Changing a minibinder against a Puniceicoccales thioredoxin domain-containing protein

The binder covered a patch of this thioredoxin domain-containing protein made up of an exposed tryptophan, a pair of prolines at the start of a helix and two tyrosines, with polar and charged side chains around the edge. The binder, 94 residues long, met this surface mainly with its beta strands.

Target sequence: MKNHSLYLISAIFLASLLPTFAGEEGSSDKTDSDKTKFELSITRNLVRLEEGKLARVPQESLTSKDYYAIYYSAHWCPPCRKFTPKLVDFYNEAIGHHDNIEVIFVSSDQSEKKMEEYMEKTGMRWLALDYDKKDKKSSEKLNSFVGRGIPHLVVLDKNGKILSDSIVDGEYRGPYAVLEEFIELLH

Starting binder sequence: MEQLLKDMENLGKYKEEVDKLLGEYGVTFDEVKALAPDNYVEEDDLIWFEVKLKSRKTGEFVKVFVVLEGNKALVHVYDPVTDESKEETYEIER

Computed backbone of the complex, before any changes:
């Protein structure tokens, strides 16, 4: 008798919450509605190094961030190899104190294997553009910030506003000033 | 700019060796040096630049990097068609 009343209350509760079907379909701990249009455009085709191998990162597993640093680089680029450890050191320190930043690596390496090895050797623990998706239309926005050469670092807010760039007024200044400005932004 | 020009002049003391390296890729030290003033970045004692040059051997572009730090000059040539590169480091006066 009392158990049937409990079931009826549960059924009524579920029925009365049908407008909340956000909990049934795309509604997990995260939704795409938490991300801006810009964030959706740059987080579609990402991977991360997991136990020495690149693994897909589902877009829906990523949360909205205040700042995105997009890093264009390759292992064959000596100034990239000189700069990358500084960015890695910054990232490892920053994620201990901040949960509102993301770094996305876009490789100019000529194979996924070379990209993976570069990430492993240097300790890139952040996100990267899936090598197999570099030429997809859905990756066009993420590819759009590179300048004349690498290393190129650009820092953007969640709406795609450029806050600091390796190119200023058509002149390449490199990534070091951008990293310094990013550090200042987080204080 | 003053330090860049000094470093490139000192690197020029190795012109024969640099031309041997770059000549494998169909480019020359003089081509690289001519483009340095318009392409370099300076961060403290670190100076570096990248230039894009057409190879006389292939008709395709190669990339040449020069990295100048302390008493060292690294010259690196990369062929994006073959994904091959070579580099040498030279000791220069500063």
């Amino acid at each position: 008798m009392k158990n049937h009343s409990l079931y009826l209350i549960s059924a009524i509760f579920l029925a009365s919450l049908l407008p909340t079907f956000a909990g049934e379909e795309g509604s997990s701990d995260k939704t795409d509605s938490d991300k801006t249009k810009f964030e959706l455009s740059i987080t579609r085709n990402l991977v991360r190094l997991e136990e020495g191998k690149l693994a897909r990162v589902p877009q829906e597993s990523l949360t909205s961030k205040d700042y995105y640093a997009i890093y264009y680089s390759a292992h064959w680029c000596p100034p990239c190899r000189k700069f990358t450890p500084k960015l890695v050191d910054f990232y490892n320190e920053a994620i201990g104190h901040h949960d509102n930043i993301e770094v996305i690596f876009v490789s100019s390496d000529q194979s996924e294997k070379k990209m993976e090895e570069y990430m492993e050797k240097t300790g890139m623990r952040w996100l990267a553009l899936d090598y197999d998706k570099k030429d997809k239309k859905s990756s066009e926005k993420l590819n759009s910030f590179v300048g004349r050469g690498i290393p190129h670092l650009v820092v953007l807010d969640k709406n795609g506003k450029i806050l600091s760039d390796s190119i200023v007024d058509g002149e390449y200044r490199g990534p070091y000033a951008v990293l310094e400005e990013f550090i200042e932004l987080l204080h | 700019m003053e330090q860049l020009l000094k470093d490139m002049e000192n690197l020029g003391k190795y012109k024969e060796e640099v031309d041997k390296l770059l000549g494998e890729y169909g480019v020359t030290f003089d081509e690289v040096k001519a483009l340095a003033p318009d392409n370099y970045v300076e961060e403290d004692d670190l100076i570096w630049f990248e230039v894009k040059l057409k190879s006389r051997k292939t008709g395709e572009f190669v990339k040449v990097f020069v990295v100048l730090e302390g008493n060292k000059a690294l010259v690196h040539v990369y062929d994006p068609v073959t994904d091959e590169s070579k580099e040498e480091t030279y000791e220069i006066e500063r």

Every structure and every effect on binding described here was computed, and none was measured. Each round altered the template, meaning the best design up to that point, and was compared with it.

Round 1 changed the binder's His76, on strand 4, to Trp. The histidine had hydrogen-bonded to the backbone of the target's Trp76 and rested against its Pro78. The predicted consequence was greatly weakened binding. The variant could not be placed on the target with confidence, which suggested that the indole was too bulky for this spot.

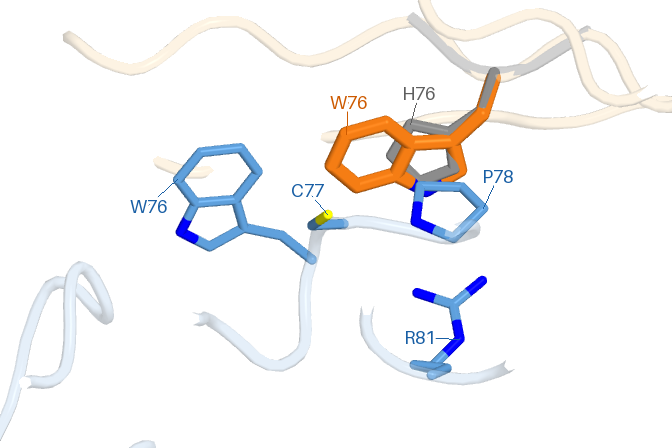
Binder His76 to Trp, overlaid on the template's pose near target Trp76, Pro78 and Arg81, with the old side chain gray, the new one orange and target residues blue. Here and below, any dashes link polar atoms that lie close in one sampled model; the text follows the consensus of the predictions, so the two can differ.

Round 2 changed Trp48 to Tyr on the binder's strand 2, where the tryptophan had lain against the target's Pro79, Pro151 and Tyr172. The modelled hold on the target became tighter. Tyrosine kept those contacts and added a hydrogen bond to Tyr172, so the likely advantage was an aromatic ring that still covered the prolines while offering a well-placed polar group. This variant became the template.

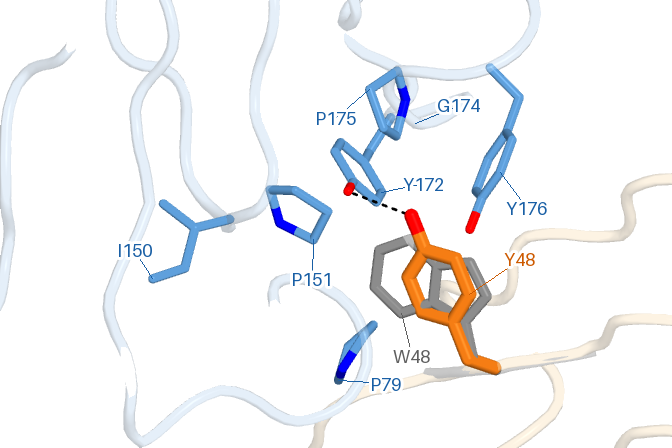
Binder Trp48 to Tyr, with target Pro79, Pro151, Tyr172 and nearby residues.

In round 3, the binder's Val67, which touched the target's Lys82 from strand 3, became Ile. Predicted affinity came out behind the template's. Isoleucine reached the target's Pro78 and Pro79 as well as Lys82, but the binder's Tyr48 lost its packing against Pro151 and Tyr172, and its Leu74 lost Pro78. The extra methyl group may have gained local contact at its neighbours' expense. Val67 stayed for the next round.

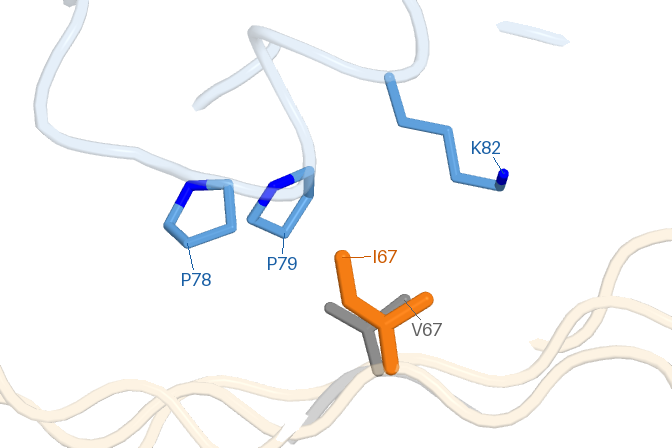
Binder Val67 to Ile, with target Pro78, Pro79 and Lys82.

Round 4 combined Glu50 to Ile with Tyr78 to Thr. The binder's Glu50, on strand 2, had only grazed the target's Ile150, whereas its Tyr78, on strand 4, had leaned on Trp76 and hydrogen-bonded to Gln110. Together the changes sharply weakened predicted binding. Ile50 still only grazed Ile150, while Thr78 hardly reached Trp76 and made no bond to Gln110. The binder's Val67 gained contact with Pro78, but its Val41, Tyr48 and Lys63 all lost packing. Removing the tyrosine ring was a plausible cause, though it was not tested alone.

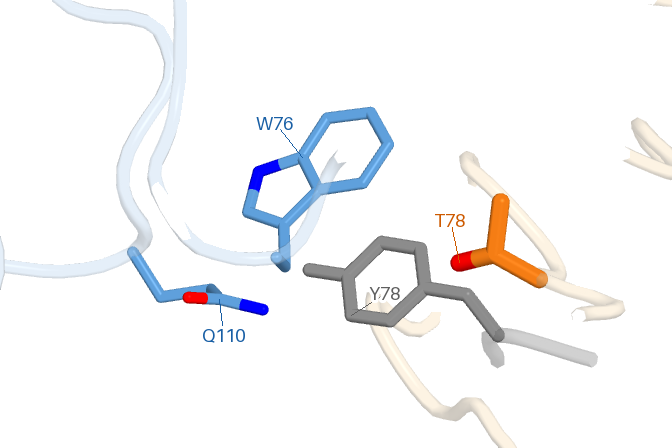
Binder Tyr78 to Thr, with target Trp76 and Gln110.

Round 5 changed Phe65 to Met and Tyr78 to Trp. From strand 3, the binder's Phe65 had covered the target's Trp76, Cys77, Pro78 and Pro79, and its Tyr78 had bridged Trp76 and Gln110. The computed hold was much looser, and no reliable binding arrangement emerged. Methionine lacks a flat ring and tryptophan lacks tyrosine's hydroxyl, so either change could have spoiled the fit around the target's tryptophan.

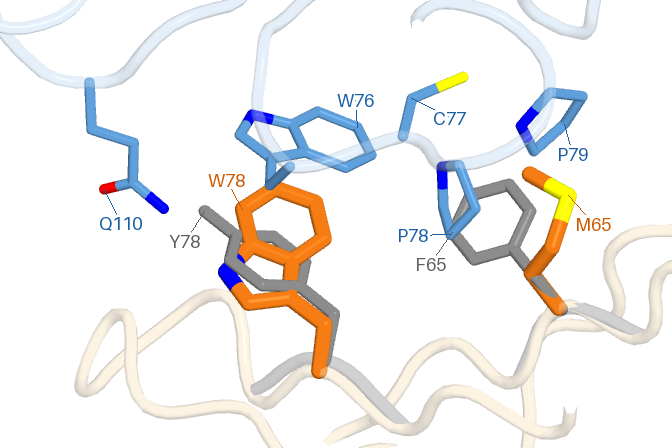
Binder Phe65 to Met and Tyr78 to Trp, overlaid on the template's pose near target Trp76, Pro78, Pro79 and Gln110.

Round 6 paired Leu46 to Pro with Phe65 to Trp. The binder's Leu46, on strand 2, had touched the target's Lys82 and Tyr176, while Phe65 had spanned Trp76 through Pro79. Expected affinity fell far behind the template's. The binder sat differently, with Pro46 against the target's Pro78 and Lys82 rather than Tyr176, and Trp65 no longer touching Cys77. Proline lacks the backbone NH used in strand pairing and may have distorted the sheet, although the larger ring could also have forced the shift.

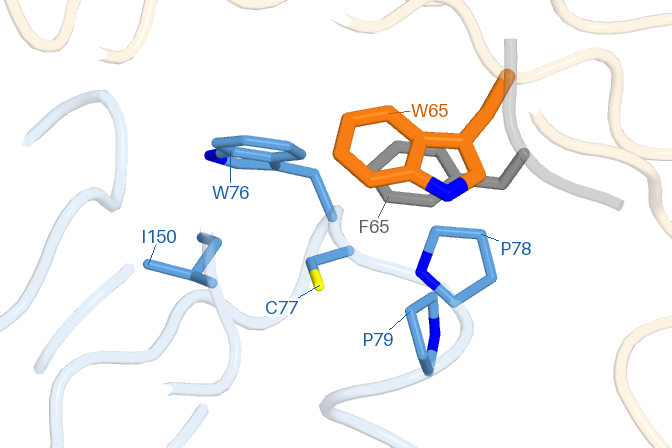
Binder Phe65 to Trp, with target Trp76, Cys77, Pro78, Pro79 and Ile150.

Round 7 changed the same binder positions, Leu46 to Ile and Phe65 to Glu, replacing the contacts with the target's Lys82 and Tyr176 and with its tryptophan and proline pair. The consequence was far weaker predicted binding, with no dependable placement. Burying a carboxylate against those largely nonpolar rings would be costly, but a contribution from Ile46 could not be excluded.

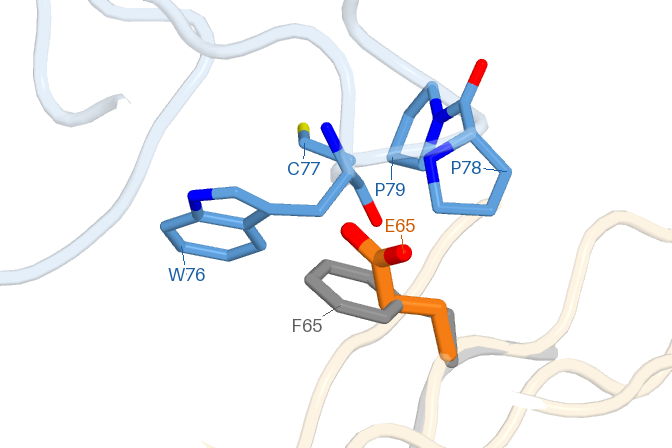
Binder Phe65 to Glu, overlaid on the template's pose near target Trp76, Cys77, Pro78 and Pro79.

Round 8 changed Glu87 to Phe on the binder's strand 5. The glutamate had formed a salt bridge with the target's Arg81. The modelled hold loosened greatly, and the binder's position became uncertain. Phenylalanine could not supply the charge pairing, and its bulk may also have been hard to accommodate.

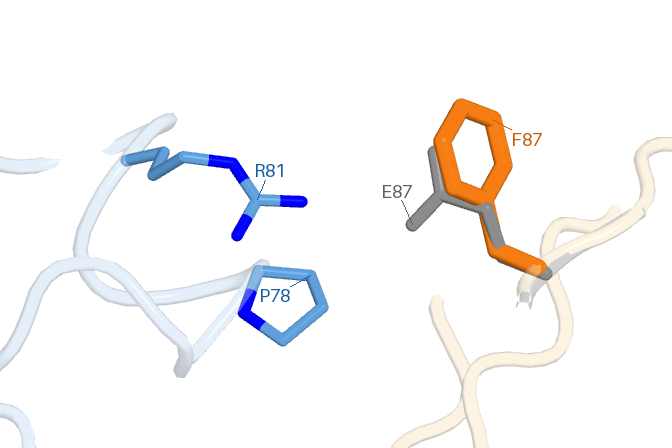
Binder Glu87 to Phe, overlaid on the template's pose near target Pro78 and Arg81.

Round 9 brought Leu74 to Phe and Pro80 to Ile. The binder's Leu74, on strand 4, had rested on the target's Pro78, and the backbone of its Pro80, in a loop, had hydrogen-bonded to Gln110. Predicted affinity came out far behind, and no convincing complex was obtained. Crowding at Pro78 or a reshaped loop could each have been responsible.

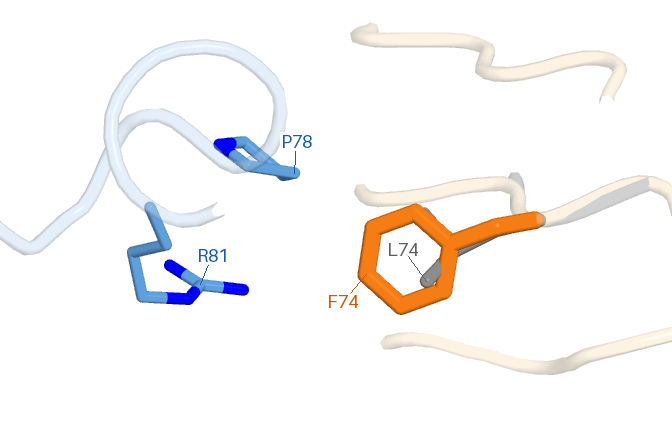
Binder Leu74 to Phe, overlaid on the template's pose near target Pro78 and Arg81.

Round 10 joined Glu69 to Asp with His76 to Trp. The binder's Glu69, on strand 3, had made a salt bridge with the target's Lys82, and its His76 had contacted Pro78 and the Trp76 backbone. Computed binding was severely weakened, again without a trustworthy arrangement. The tryptophan alone had done as much in round 1, so this revealed little about the shorter acid.

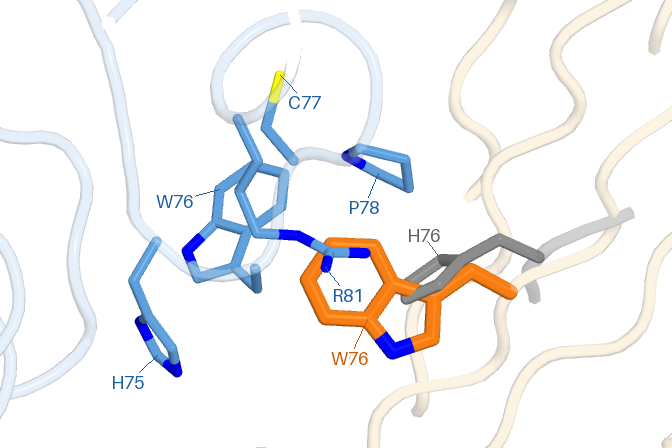
Binder His76 to Trp, with target His75, Trp76, Pro78 and Arg81.

Round 11 changed Phe65 to Trp and Pro80 to Gln, at the binder's contact with the target's Trp76 through Pro79 and at its backbone bond to Gln110. The predicted hold was far looser. Trp65 touched the same residues as phenylalanine had, but Gln80 only brushed Gln110. The binder's Tyr48 lost packing against Pro151 and Tyr172, and its Lys63 lost the target's Trp76. The larger ring may have displaced neighbours, or the loop may have needed proline's rigidity.

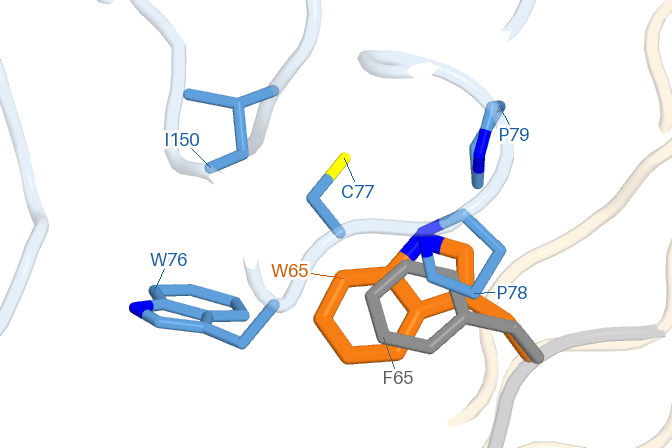
Binder Phe65 to Trp, with target Trp76, Cys77, Pro78, Pro79 and Ile150.

Round 12 combined Glu50 to Asp with His76 to Val. The binder's Glu50 had been at the fringe of the target's Ile150, and its His76 had touched Pro78 and bonded to the Trp76 backbone. Expected affinity came out behind the template's. Asp50 made no consistent contact, and Val76 kept Pro78 without the hydrogen bond. The binder's Val67 gained Pro79, while its Tyr48 lost Pro151 and its Leu74 lost Pro78. Branched valine may have disturbed nearby packing, but the two changes could not be separated.

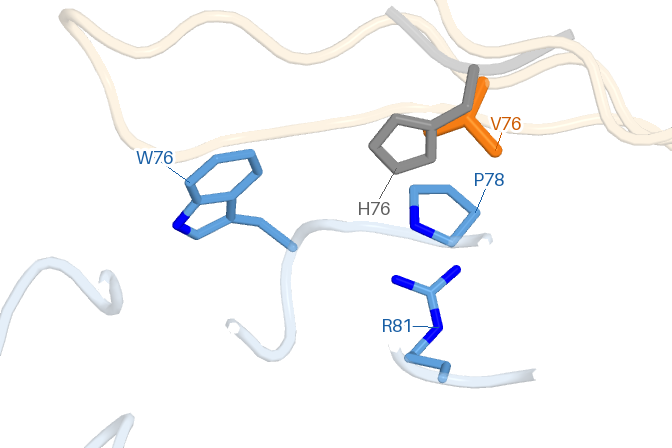
Binder His76 to Val, with target Trp76, Pro78 and Arg81.

Round 13 changed Pro80 to Ser and Glu87 to Ala. These binder residues had provided the backbone bond to the target's Gln110 and the salt bridge to its Arg81. The result was much weaker predicted binding and no well-defined complex. As in round 8, the acid facing Arg81 was gone, though a more flexible loop might also have mattered.

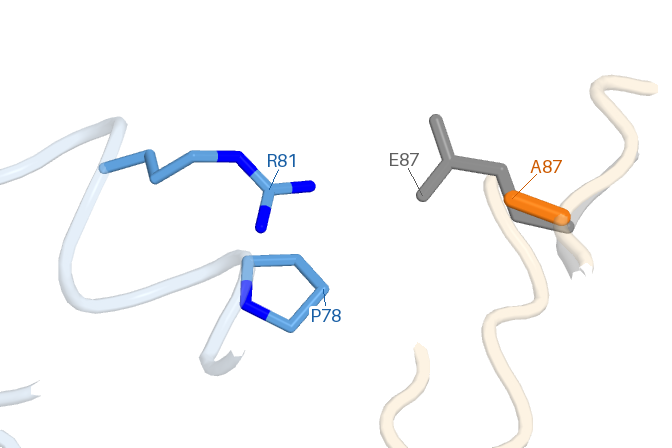
Binder Glu87 to Ala, overlaid on the template's pose near target Pro78 and Arg81.

Round 14 changed Tyr48 to Met and Tyr78 to His. The binder's Tyr48 had contacted the target's Pro79, Pro151 and Tyr172, hydrogen-bonding to the last, and its Tyr78 had engaged Trp76 and Gln110. The modelled hold was much looser, and the binder could not be reliably positioned. Giving up a phenolic ring at each site probably cost both packing and hydrogen bonding, in unknown shares.

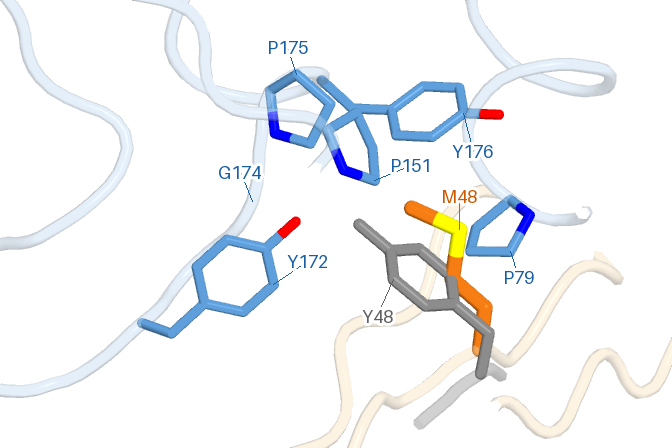
Binder Tyr48 to Met, with target Pro79, Pro151, Tyr172 and Tyr176.

Round 15 paired Glu43 to Val with Val67 to Ile. The binder's Glu43, on strand 1, had lain against the target's Tyr176 and close to the like charge of its Glu180, while Val67 had touched Lys82. Predicted affinity came out ahead, and both changes entered the template. Val43 kept the Tyr176 contact and Ile67 reached Pro78, Pro79 and Lys82, although the binder's Tyr48 lost Pro151. This variant differed from that of round 3 only at position 43, so Val43 accounted for the turnaround, probably by removing charge repulsion. Whether Ile67 helped in its presence remained unknown.

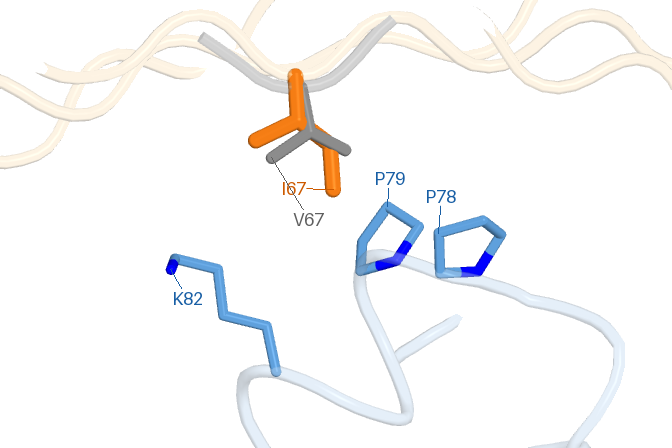
Binder Val67 to Ile, with target Pro78, Pro79 and Lys82.

Round 16 changed the binder's His76 to Ser, replacing the residue that touched the target's Pro78 and bonded to its Trp76 backbone. The consequence was strengthened predicted binding, and Ser76 joined the template. Serine kept the Pro78 contact but not the hydrogen bond, so the contacts alone did not explain the gain. Taken with the tryptophan and valine variants, it suggested a tight site suited to a small, polar side chain.

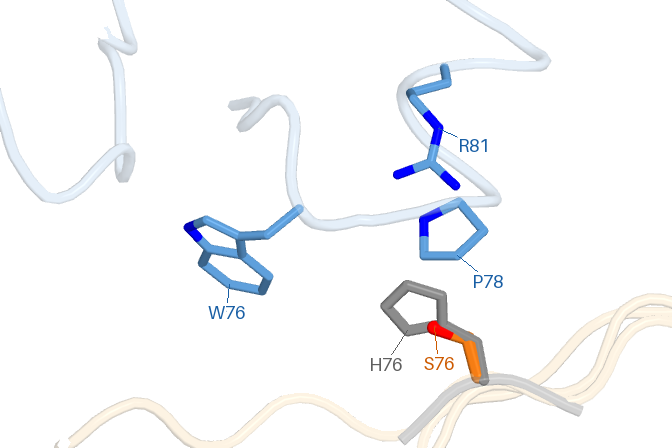
Binder His76 to Ser, with target Trp76, Pro78 and Arg81.

Round 17 changed Val43 to Asp and Leu46 to Ile. Both binder residues had touched the target's Tyr176, and Leu46 had also touched Lys82. The computed hold became looser. Asp43 still met Tyr176, but Ile46 kept only Lys82, and the binder's Ser76 lost Pro78. Restoring an acid near the target's Glu180 and losing leucine's reach were both plausible causes.

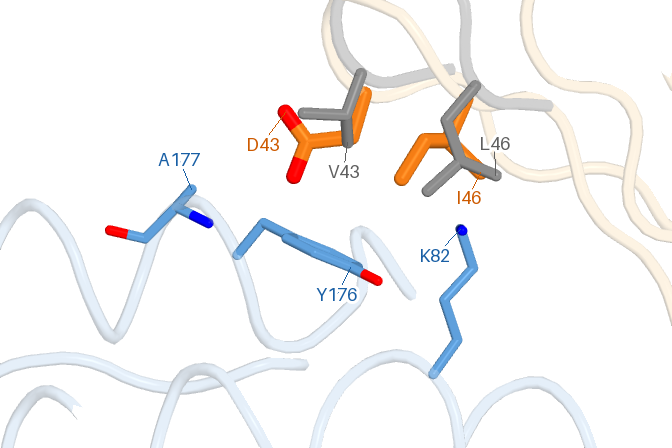
Binder Val43 to Asp and Leu46 to Ile, with target Lys82, Tyr176 and Ala177.

The best design overall was that of round 16, carrying Glu43 to Val, Trp48 to Tyr, Val67 to Ile and His76 to Ser. It was predicted to bind far better than the starting design, with a confidently modelled interface.

Final binder sequence: MEQLLKDMENLGKYKEEVDKLLGEYGVTFDEVKALAPDNYVEVDDLIYFEVKLKSRKTGEFVKVFVILEGNKALVSVYDPVTDESKEETYEIER

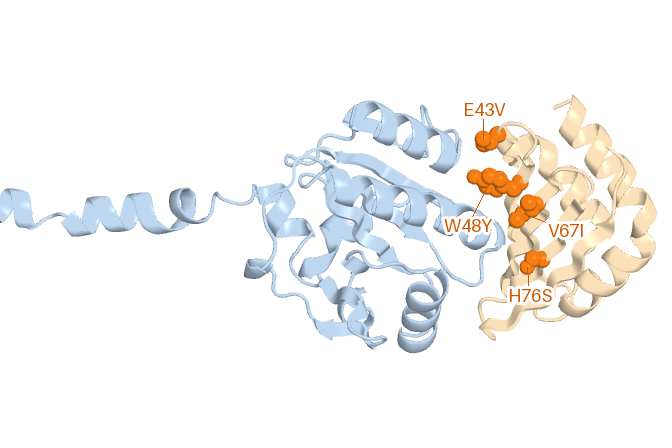
The final complex, with the target pale blue, the binder pale orange and side chains that differ from the start as orange spheres.

The predictions favored a binder that covers the target's Trp76 and proline pair with closely fitted side chains. The binder's Phe65 lay at the centre, with Leu74 and Ile67 against the prolines and Lys63 and Tyr78 against the tryptophan. Phe65, Leu74 and Tyr78 were only replaced alongside other changes, so the case for each was indirect. Toward the target's Tyr172 and Tyr176, the predictions favored a hydrogen-bonding tyrosine at binder position 48 and an uncharged valine at 43, with Val41 and Leu46 completing the packing. At binder position 76, they favored a small serine.

Around the edge, the favored design kept binder acids opposite target bases: Glu87 with Arg81, which had the most direct support, Glu69 with Lys82, and Asp83 with Lys114. Its Tyr78 and the backbone of its Pro80 bonded to the target's Gln110. The predictions argued against bulk at binder position 76 and against losing the acid at 87, and less directly against an acid at 43, proline at 46, or replacing Phe65, Tyr78 or Pro80.